The binder covers a mostly greasy face of a β-sheet, edged by charged loops, on a DUF3168 domain-containing protein from Hyphomicrobiales. Every structure and binding outcome here is computed rather than measured.

Target: MTVKDIRPALRAFLLADSVISTAVGGARVYPTKMAQGVTAESLVYNLISEVGDVHTEGPDGLCSARIQVDAYATTADAAMALALQVKDRLFGYRGTMGSGGNAVTVQGVFLGGTGRTEFDDIAQMHRVSRDFLVGFEDRG

Starting design, an 81-residue minibinder: GSKKINVKVIRKFKKVEGEEEALIFAKIIANYLDITGATISVEKEEDSVTAKIKGKAPEENLKKLLLKPILGAEVIYIELN

Structure prediction before any mutation:
């Protein structure tokens, strides 16, 4: 029995939304950091922490992951618009994320704090970041 | 089928970043147990947060309710009916 990783499921779930997918060119959703040379609207997601080292307890263990999602764009308004689409997609969701062997049962997505705005001097892009608490079954 | 039973469960969280996170974890637990009509309240103590979850749960989910800590939260009280 294999413990599930919420991250590929989250990526697939975001890309399955047509508004988000169109904004990020069908693919610009990156773990941890943006790919080199990206100058278009993008998402970056990062696992900040995970509660309950319980993914070894029985076949349907319950976990909560704090995941930061960063929305990048060349204008502040566009970064905020993308961040709000992410919030609309994620907040309150209960159901399956991902497919096949990466499918994860999600028991709720909640806001883990306020949104944060800044300009990323390295990427030369505006960024809006928000934490989400994702409850999921890591053995189901 | 899916018979629903009234439940009142008090769980204690020792590894949460405060009342807001405990409330979120309690909501996740309520969803995991498929508790409907749920009301949830939390109370912070010195080194823990206690959450009270009340609602109606499917009979088949009672094993999950009774058997183990969930999200690191111990059951300290349970009332059925």
């Amino acid at each position: 029995m294999t413990v599930k990783d919420i991250r590929p499921a989250l990526r697939a779930f975001l890309l399955a939304d047509s508004v988000i997918s169109t904004a990020v060119g069908g693919a610009r959703v990156y773990p941890t950091k943006m790919a080199q040379g990206v100058t278009a609207e993008s998402l970056v997601y990062n696992l900040i922490s995970e509660v309950g080292d319980v993914h070894t307890e029985g076949p349907d263990g319950l976990c909560s992951a704090r995941i930061q999602v960063d929305a990048y764009a060349t204008t502040a308004d566009a970064a905020m618009a993308l961040a709000l689409q992410v919030k609309d997609r994620l907040f309150g969701y209960r159901g399956t994320m991902g497919s096949g062997g990466n499918a994860v049962t999600v028991q709720g997505v909640f806001l883990g704090g306020t949104g944060r705005t800044e300009f990323d001097d390295i990427a030369q892009m505006h960024r809006v970041s928000r934490d989400f608490l994702v409850g999921f079954e890591d053995r189901g | 089928g899916s018979k629903k039973i009234n439940v009142k469960v008090i769980r204690k969280f020792k590894k949460v970043e405060g009342e807001e996170e405990a409330l979120i974890f309690a909501k996740i637990i309520a969803n995991y147990l498929d508790i409907t009509g749920a009301t949830i309240s939390v109370e912070k103590e010195e080194d823990s947060v206690t959450a009270k979850i009340k609602g109606k749960a499917p009979e088949e989910n009672l094993k999950k309710l009774l058997l183990k800590p969930i999200l690191g939260a111990e059951v300290i009280y349970i009332e059925l009916n």

The binder's first helix lies across target Leu62, Phe110 and Leu133, with a loop around binder Leu71 alongside. Each variant mutates the best design so far and is compared with it.

Problem: Binder Lys27 rests on target Phe110, and Leu71 on target Leu62, Cys63 and Ser64. How would you describe the impact of p.Lys27Met and p.Leu71Gln on binding?

Solution: Strongly negative, the prediction says. Met27 keeps the Phe110 contact, but the binder shifts, with Gln71 hydrogen-bonding through its backbone to target Asp60 and Pro69 to target Gly61. These bonds may not repay the lost packing.

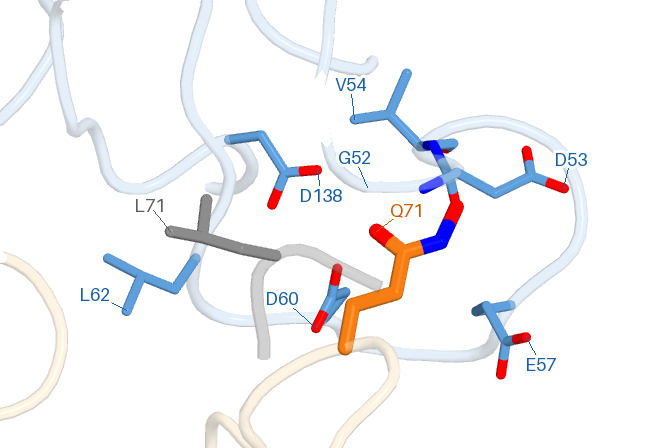
Position 71 in p.Leu71Gln near target Asp60 and Leu62, with the old side chain gray, the new one orange and target residues blue. Each close-up shows one of several predicted models, with close polar atoms joined by dashes; the text counts only contacts that most of the models share.

Problem: Binder Phe25 sits on target Val51 and Ser64. Tyr32 hydrogen-bonds to target Asp60's backbone and contacts Leu62, Gln107 and Glu137. Characterise the binding outcome of p.Phe25Trp, p.Tyr32Gln and p.Leu71Arg.

Solution: Impaired binding is predicted, in a different pose. Gln32 hydrogen-bonds to target Ser64 and nearby backbone, and Arg71 pairs with target Glu137. Trp25 finds no lasting contact, perhaps because it is too bulky.

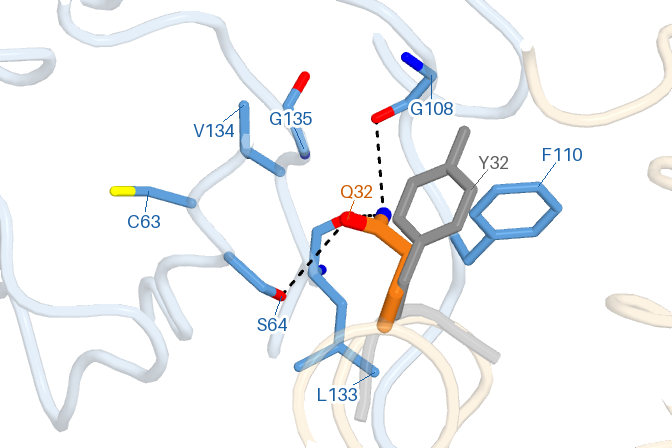
The p.Tyr32Gln site with target Ser64, Gly108, Leu133 and Gly135.

Problem: Binder Ile29 grazes target Leu62, which Tyr32 also covers. Is binding impaired by p.Ile29Val and p.Tyr32Lys?

Solution: Yes, severely in the prediction, which yields no reliable pose. A flexible lysine may be a poor substitute for the broad ring.

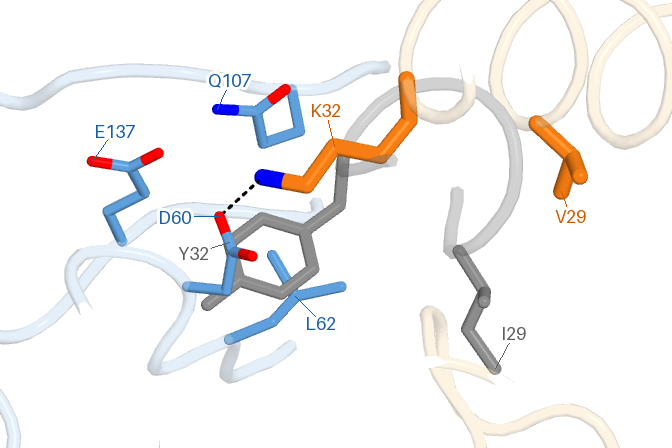
Mutations p.Tyr32Lys and p.Ile29Val near target Asp60, Leu62 and Glu137.

Problem: Binder Ile28 nestles against target Leu62, Phe110 and Gly135, while Asn31 hydrogen-bonds with target Arg94 and Gln107. Describe the change in predicted affinity resulting from p.Ile28His, p.Asn31Tyr and p.Leu71Ser.

Solution: Predicted affinity falls. The binder docks differently, with His28 hydrogen-bonding to target Leu62 and Ser64, Tyr31 to target Ser49, and Ser71 disengaged. The original site may not suit these larger helix residues.

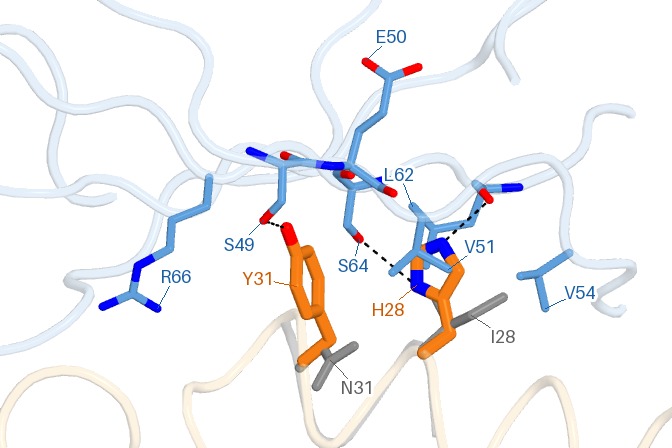
Mutations p.Ile28His and p.Asn31Tyr with target Ser49, Val51, Leu62 and Ser64.

Problem: Binder Glu21 forms a salt bridge with target Arg66, and Ile24 lies on target Phe110 and Leu133. Which binds more tightly, the variant with p.Glu21Tyr, p.Ile24Val and p.Leu71Asn or the best design so far?

Solution: Neither; they look equivalent in the model, so the starting design stays. In a shifted pose, Val24 keeps both partners, Tyr21 meets target Val51 and Phe25 reaches target Val54. This packing may offset the lost bridge and Asn71's lack of contact.

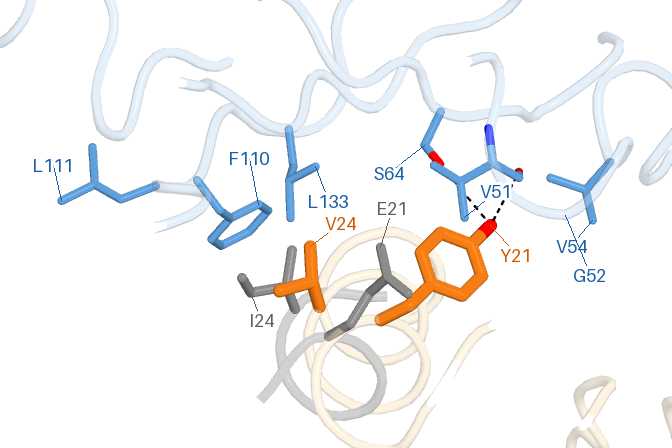
Mutations p.Ile24Val and p.Glu21Tyr with target Val51, Phe110 and Leu133.

Problem: Binder Glu17, like Glu21, pairs with target Arg66. How would you describe the impact of p.Glu17Ser and p.Glu21Asp on binding?

Solution: Negative, according to the prediction. Neither new residue holds on to the target. Serine has no charge and aspartate probably lacks the reach, so both bridges go with nothing in return.

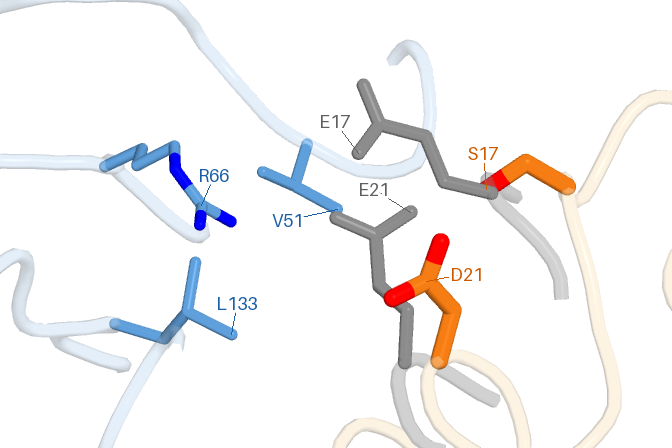
Mutations p.Glu21Asp and p.Glu17Ser near target Arg66.

Problem: Binder Lys15 has no stable target contact, whereas Ile24 covers target Phe110 and Leu133. Characterise the binding outcome of p.Lys15Asn and p.Ile24Gly.

Solution: Essentially unchanged binding is predicted, and the variant is not kept. Asn15 stays free and Gly24 only brushes the old partners. A shift in pose may compensate, letting Glu21 lean on target Leu133 and Glu20 hydrogen-bond to target Gly113's backbone.

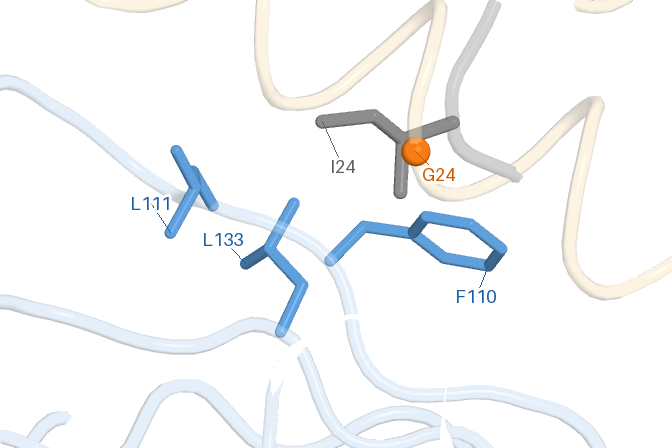
The p.Ile24Gly site with target Phe110, Leu111 and Leu133.

Problem: Binder Asp34 pairs with target Arg94, while Ile70 and Tyr32 both touch target Leu62. Is binding impaired by p.Tyr32Asn, p.Asp34Glu and p.Ile70Val?

Solution: Yes, the predicted loss is large, and no dependable pose emerges. The other two mutations are conservative, which makes the missing ring at 32 the leading suspect.

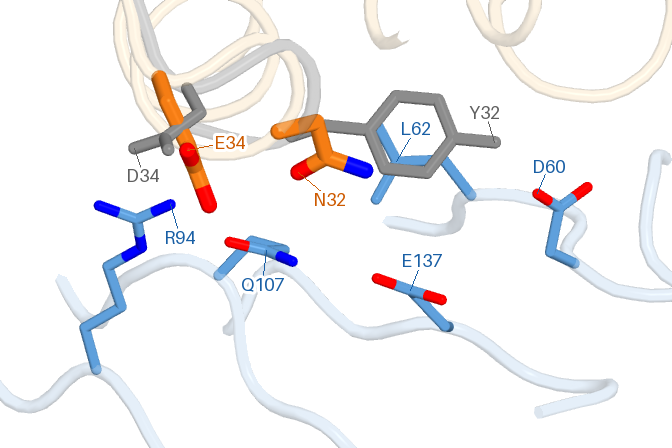
Mutations p.Tyr32Asn and p.Asp34Glu near target Leu62, Arg94 and Gln107.

Problem: Binder Ile28 and Leu71 share target Leu62, and Asn31 grips target Arg94 and Gln107. Describe the change in predicted affinity resulting from p.Ile28Met, p.Asn31Ser and p.Leu71Ile.

Solution: Predicted affinity falls steeply, and the binder cannot be placed with confidence. Positions 28 and 71 remain hydrophobic, so their shape may matter, or serine may be too short to replace Asn31.

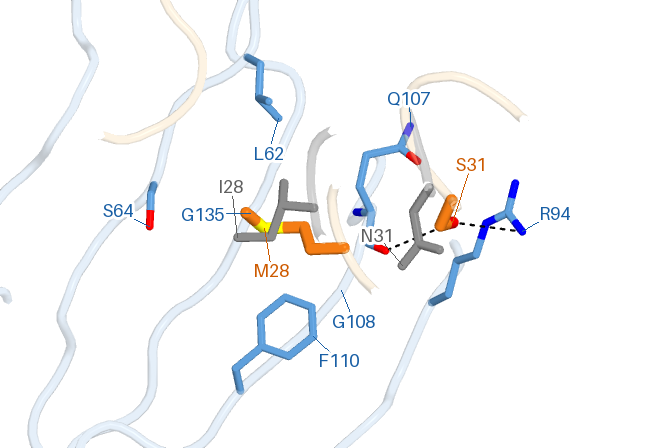
Mutations p.Ile28Met and p.Asn31Ser near target Leu62, Arg94, Gln107 and Phe110.

Problem: Binder Phe25 covers target Val51 and Ser64, and Lys27 lies along target Phe110. Which binds more tightly, the variant with p.Phe25Asp and p.Lys27Ile or the best design so far?

Solution: The best design so far, by a wide predicted margin. Ile27 still meets Phe110 and a shift pairs Lys68 with target Glu57, but Asp25 loses touch. A carboxylate probably suits the greasy Val51 poorly.

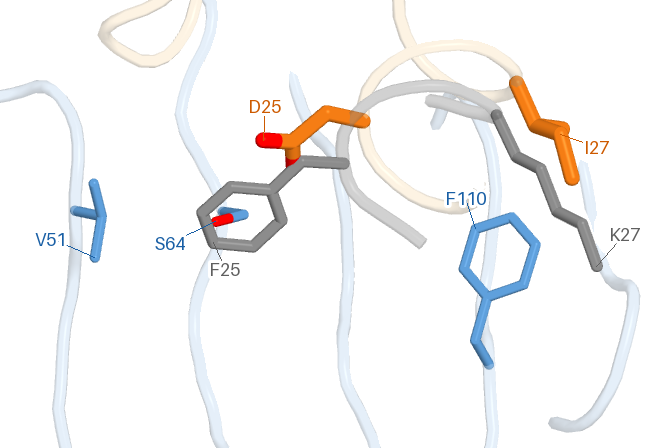
Mutations p.Phe25Asp and p.Lys27Ile with target Val51, Ser64 and Phe110.

Problem: Binder Lys27 contacts target Phe110, Tyr32 reaches from target Asp60 to Glu137, and Lys64 in the second helix skims Asp60. How would you describe the impact of p.Lys27Asn, p.Tyr32Glu and p.Lys64Arg on binding?

Solution: Very negative in the model, which settles on no trustworthy pose. Besides losing the ring, Glu32 would bring a negative charge near two target acids, probably repelling them.

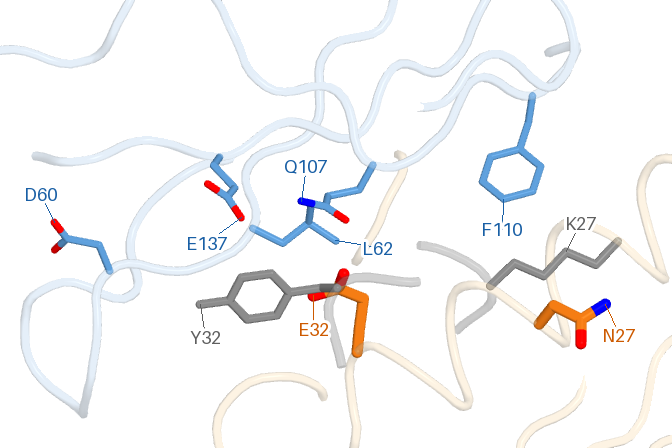
Mutations p.Tyr32Glu and p.Lys27Asn near target Asp60, Phe110 and Glu137.

Problem: Binder Lys15 and Pro69, both in loops, and Leu80, in a strand, make no lasting target contact. Characterise the binding outcome of p.Lys15Asn, p.Pro69Lys and p.Leu80Val.

Solution: Improved binding is predicted, and all three mutations carry forward. Asn15 brushes target Val51, Lys69 grazes target Asp53 and Asp60, and Val80 stays clear. Leu71 gains a backbone hydrogen bond to Asp53. A more flexible, positive loop may suit this acidic edge, though no mutation is tested alone.

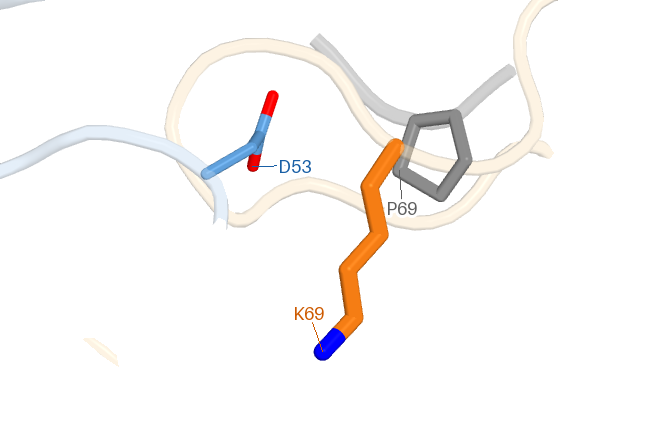
The p.Pro69Lys site with target Asp53.

Problem: Binder Phe25 rests on target Val51 and Ser64, Ile28 on target Leu62, Phe110 and Gly135, and Lys68 has no steady partner. Is binding impaired by p.Phe25Asn, p.Ile28His and p.Lys68Tyr?

Solution: Yes, heavily in the prediction, with no credible pose. Making two hydrophobic helix positions polar probably undermines their packing on the sheet.

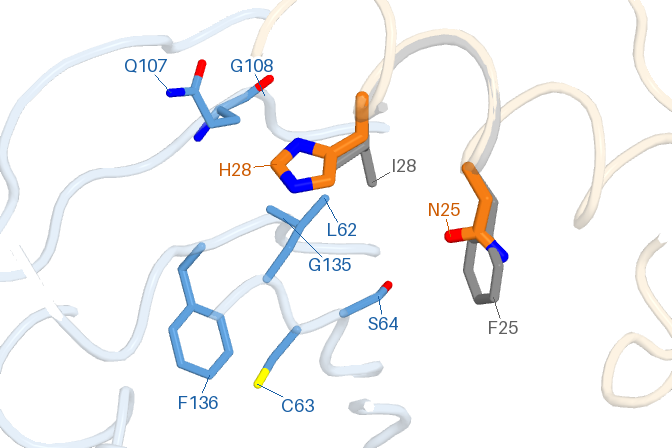
Mutations p.Ile28His and p.Phe25Asn near target Leu62, Ser64 and Gly135.

Problem: Binder Asn15 lightly touches target Val51, Glu21 now only skims target Arg66 and Leu133, and Leu67 grazes target Asp60. Describe the change in predicted affinity resulting from p.Asn15Arg, p.Glu21Val and p.Leu67Phe.

Solution: Predicted affinity drops sharply, and the pose becomes uncertain. Such faint contacts do not explain the loss.

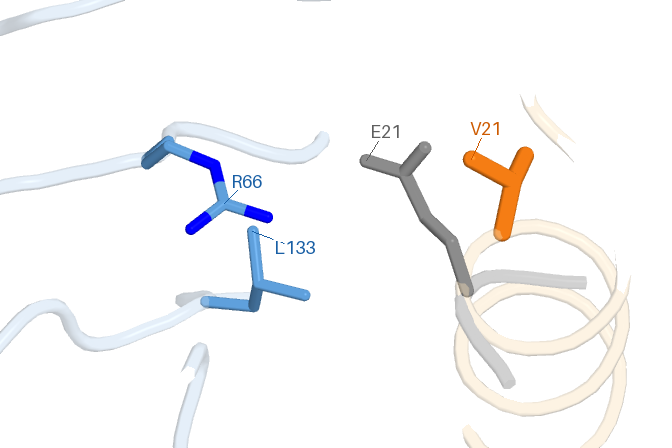
The p.Glu21Val site near target Arg66 and Leu133.

Problem: Binder Arg11, in the first strand, has no stable target contact, and Phe25 still lies on target Val51 and Ser64. Which binds more tightly, the variant with p.Arg11Val and p.Phe25Leu or the best design so far?

Solution: The variant is predicted to, and both mutations carry forward. Leu25 keeps only Val51, and Val11 makes no contact. Tyr32 now packs against and hydrogen-bonds to target Asp60, while Leu71 loses its bond to target Asp53. A smaller hydrophobe may seat the helix better, or valine may steady the strand.

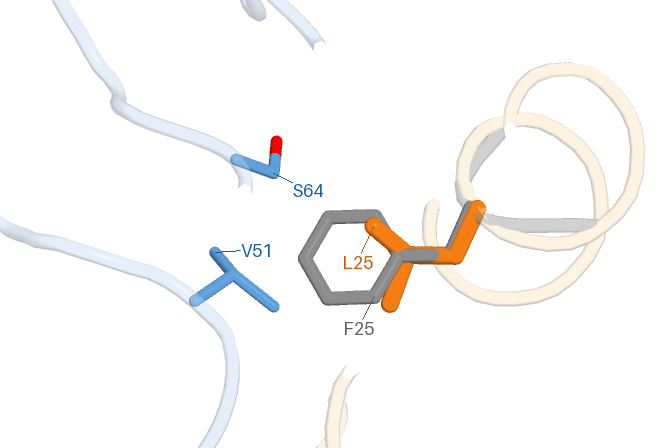
The p.Phe25Leu site with target Val51 and Ser64.

Problem: Binder Glu21 now brushes target Val51, Tyr32 hydrogen-bonds to target Asp60, and Asp34 pairs with target Arg94. How would you describe the impact of p.Glu21Arg, p.Tyr32Phe and p.Asp34Ser on binding?

Solution: Sharply negative, by the prediction, with no convincing pose. Phenylalanine lacks the hydroxyl, serine cannot form the salt bridge, and Arg21 may repel target Arg66. Any of these could contribute.

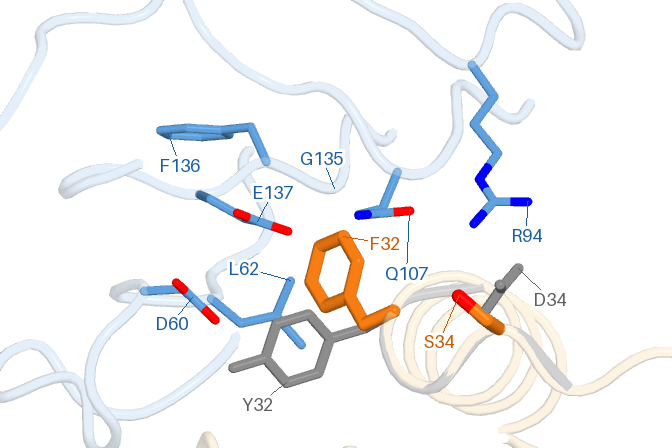
Mutations p.Tyr32Phe and p.Asp34Ser near target Asp60, Arg94 and Glu137.

The best design overall carries p.Arg11Val, p.Lys15Asn, p.Phe25Leu, p.Pro69Lys and p.Leu80Val. It has a confidently modelled interface and is predicted to bind better than the start.

Final design: GSKKINVKVIVKFKNVEGEEEALILAKIIANYLDITGATISVEKEEDSVTAKIKGKAPEENLKKLLLKKILGAEVIYIEVN

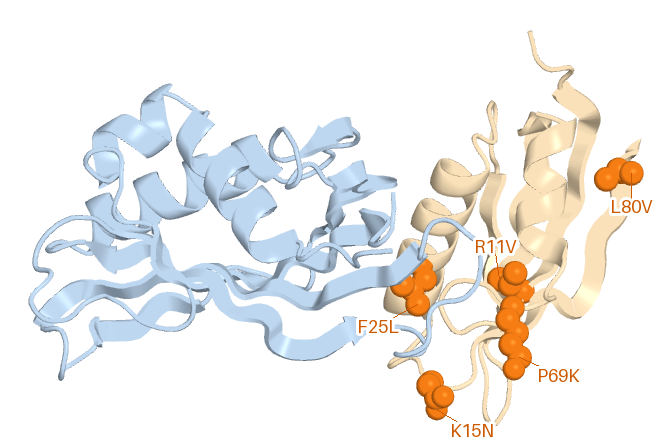
The whole final complex, with the target pale blue, the binder pale orange and the side chains that differ from the start as orange spheres.

The predictions favor a hydrophobic centre: binder Ile28 over target Leu62 and Phe110, Ile70 and Leu71 beside Leu62, and a medium-sized hydrophobe such as Leu25 on target Val51. Binder position 24 tolerates smaller residues, and position 71 can give up leucine when other packing appears.

Around that centre, they favor binder Tyr32 bonding to target Asp60, Asn31 engaging target Arg94 and Gln107, Asp34 pairing with Arg94, and Lys27 lying on Phe110. Lysines suit the target's acidic loop, where binder Lys64 ends up bridging to Asp60 and Lys69 resting on Glu57.

They disfavor replacing binder Lys27, Ile28, Asn31 or Tyr32, putting a polar or very bulky residue at 25, and dropping salt bridges with nothing in return. Since the mutations always come in groups, each of these preferences is an inference.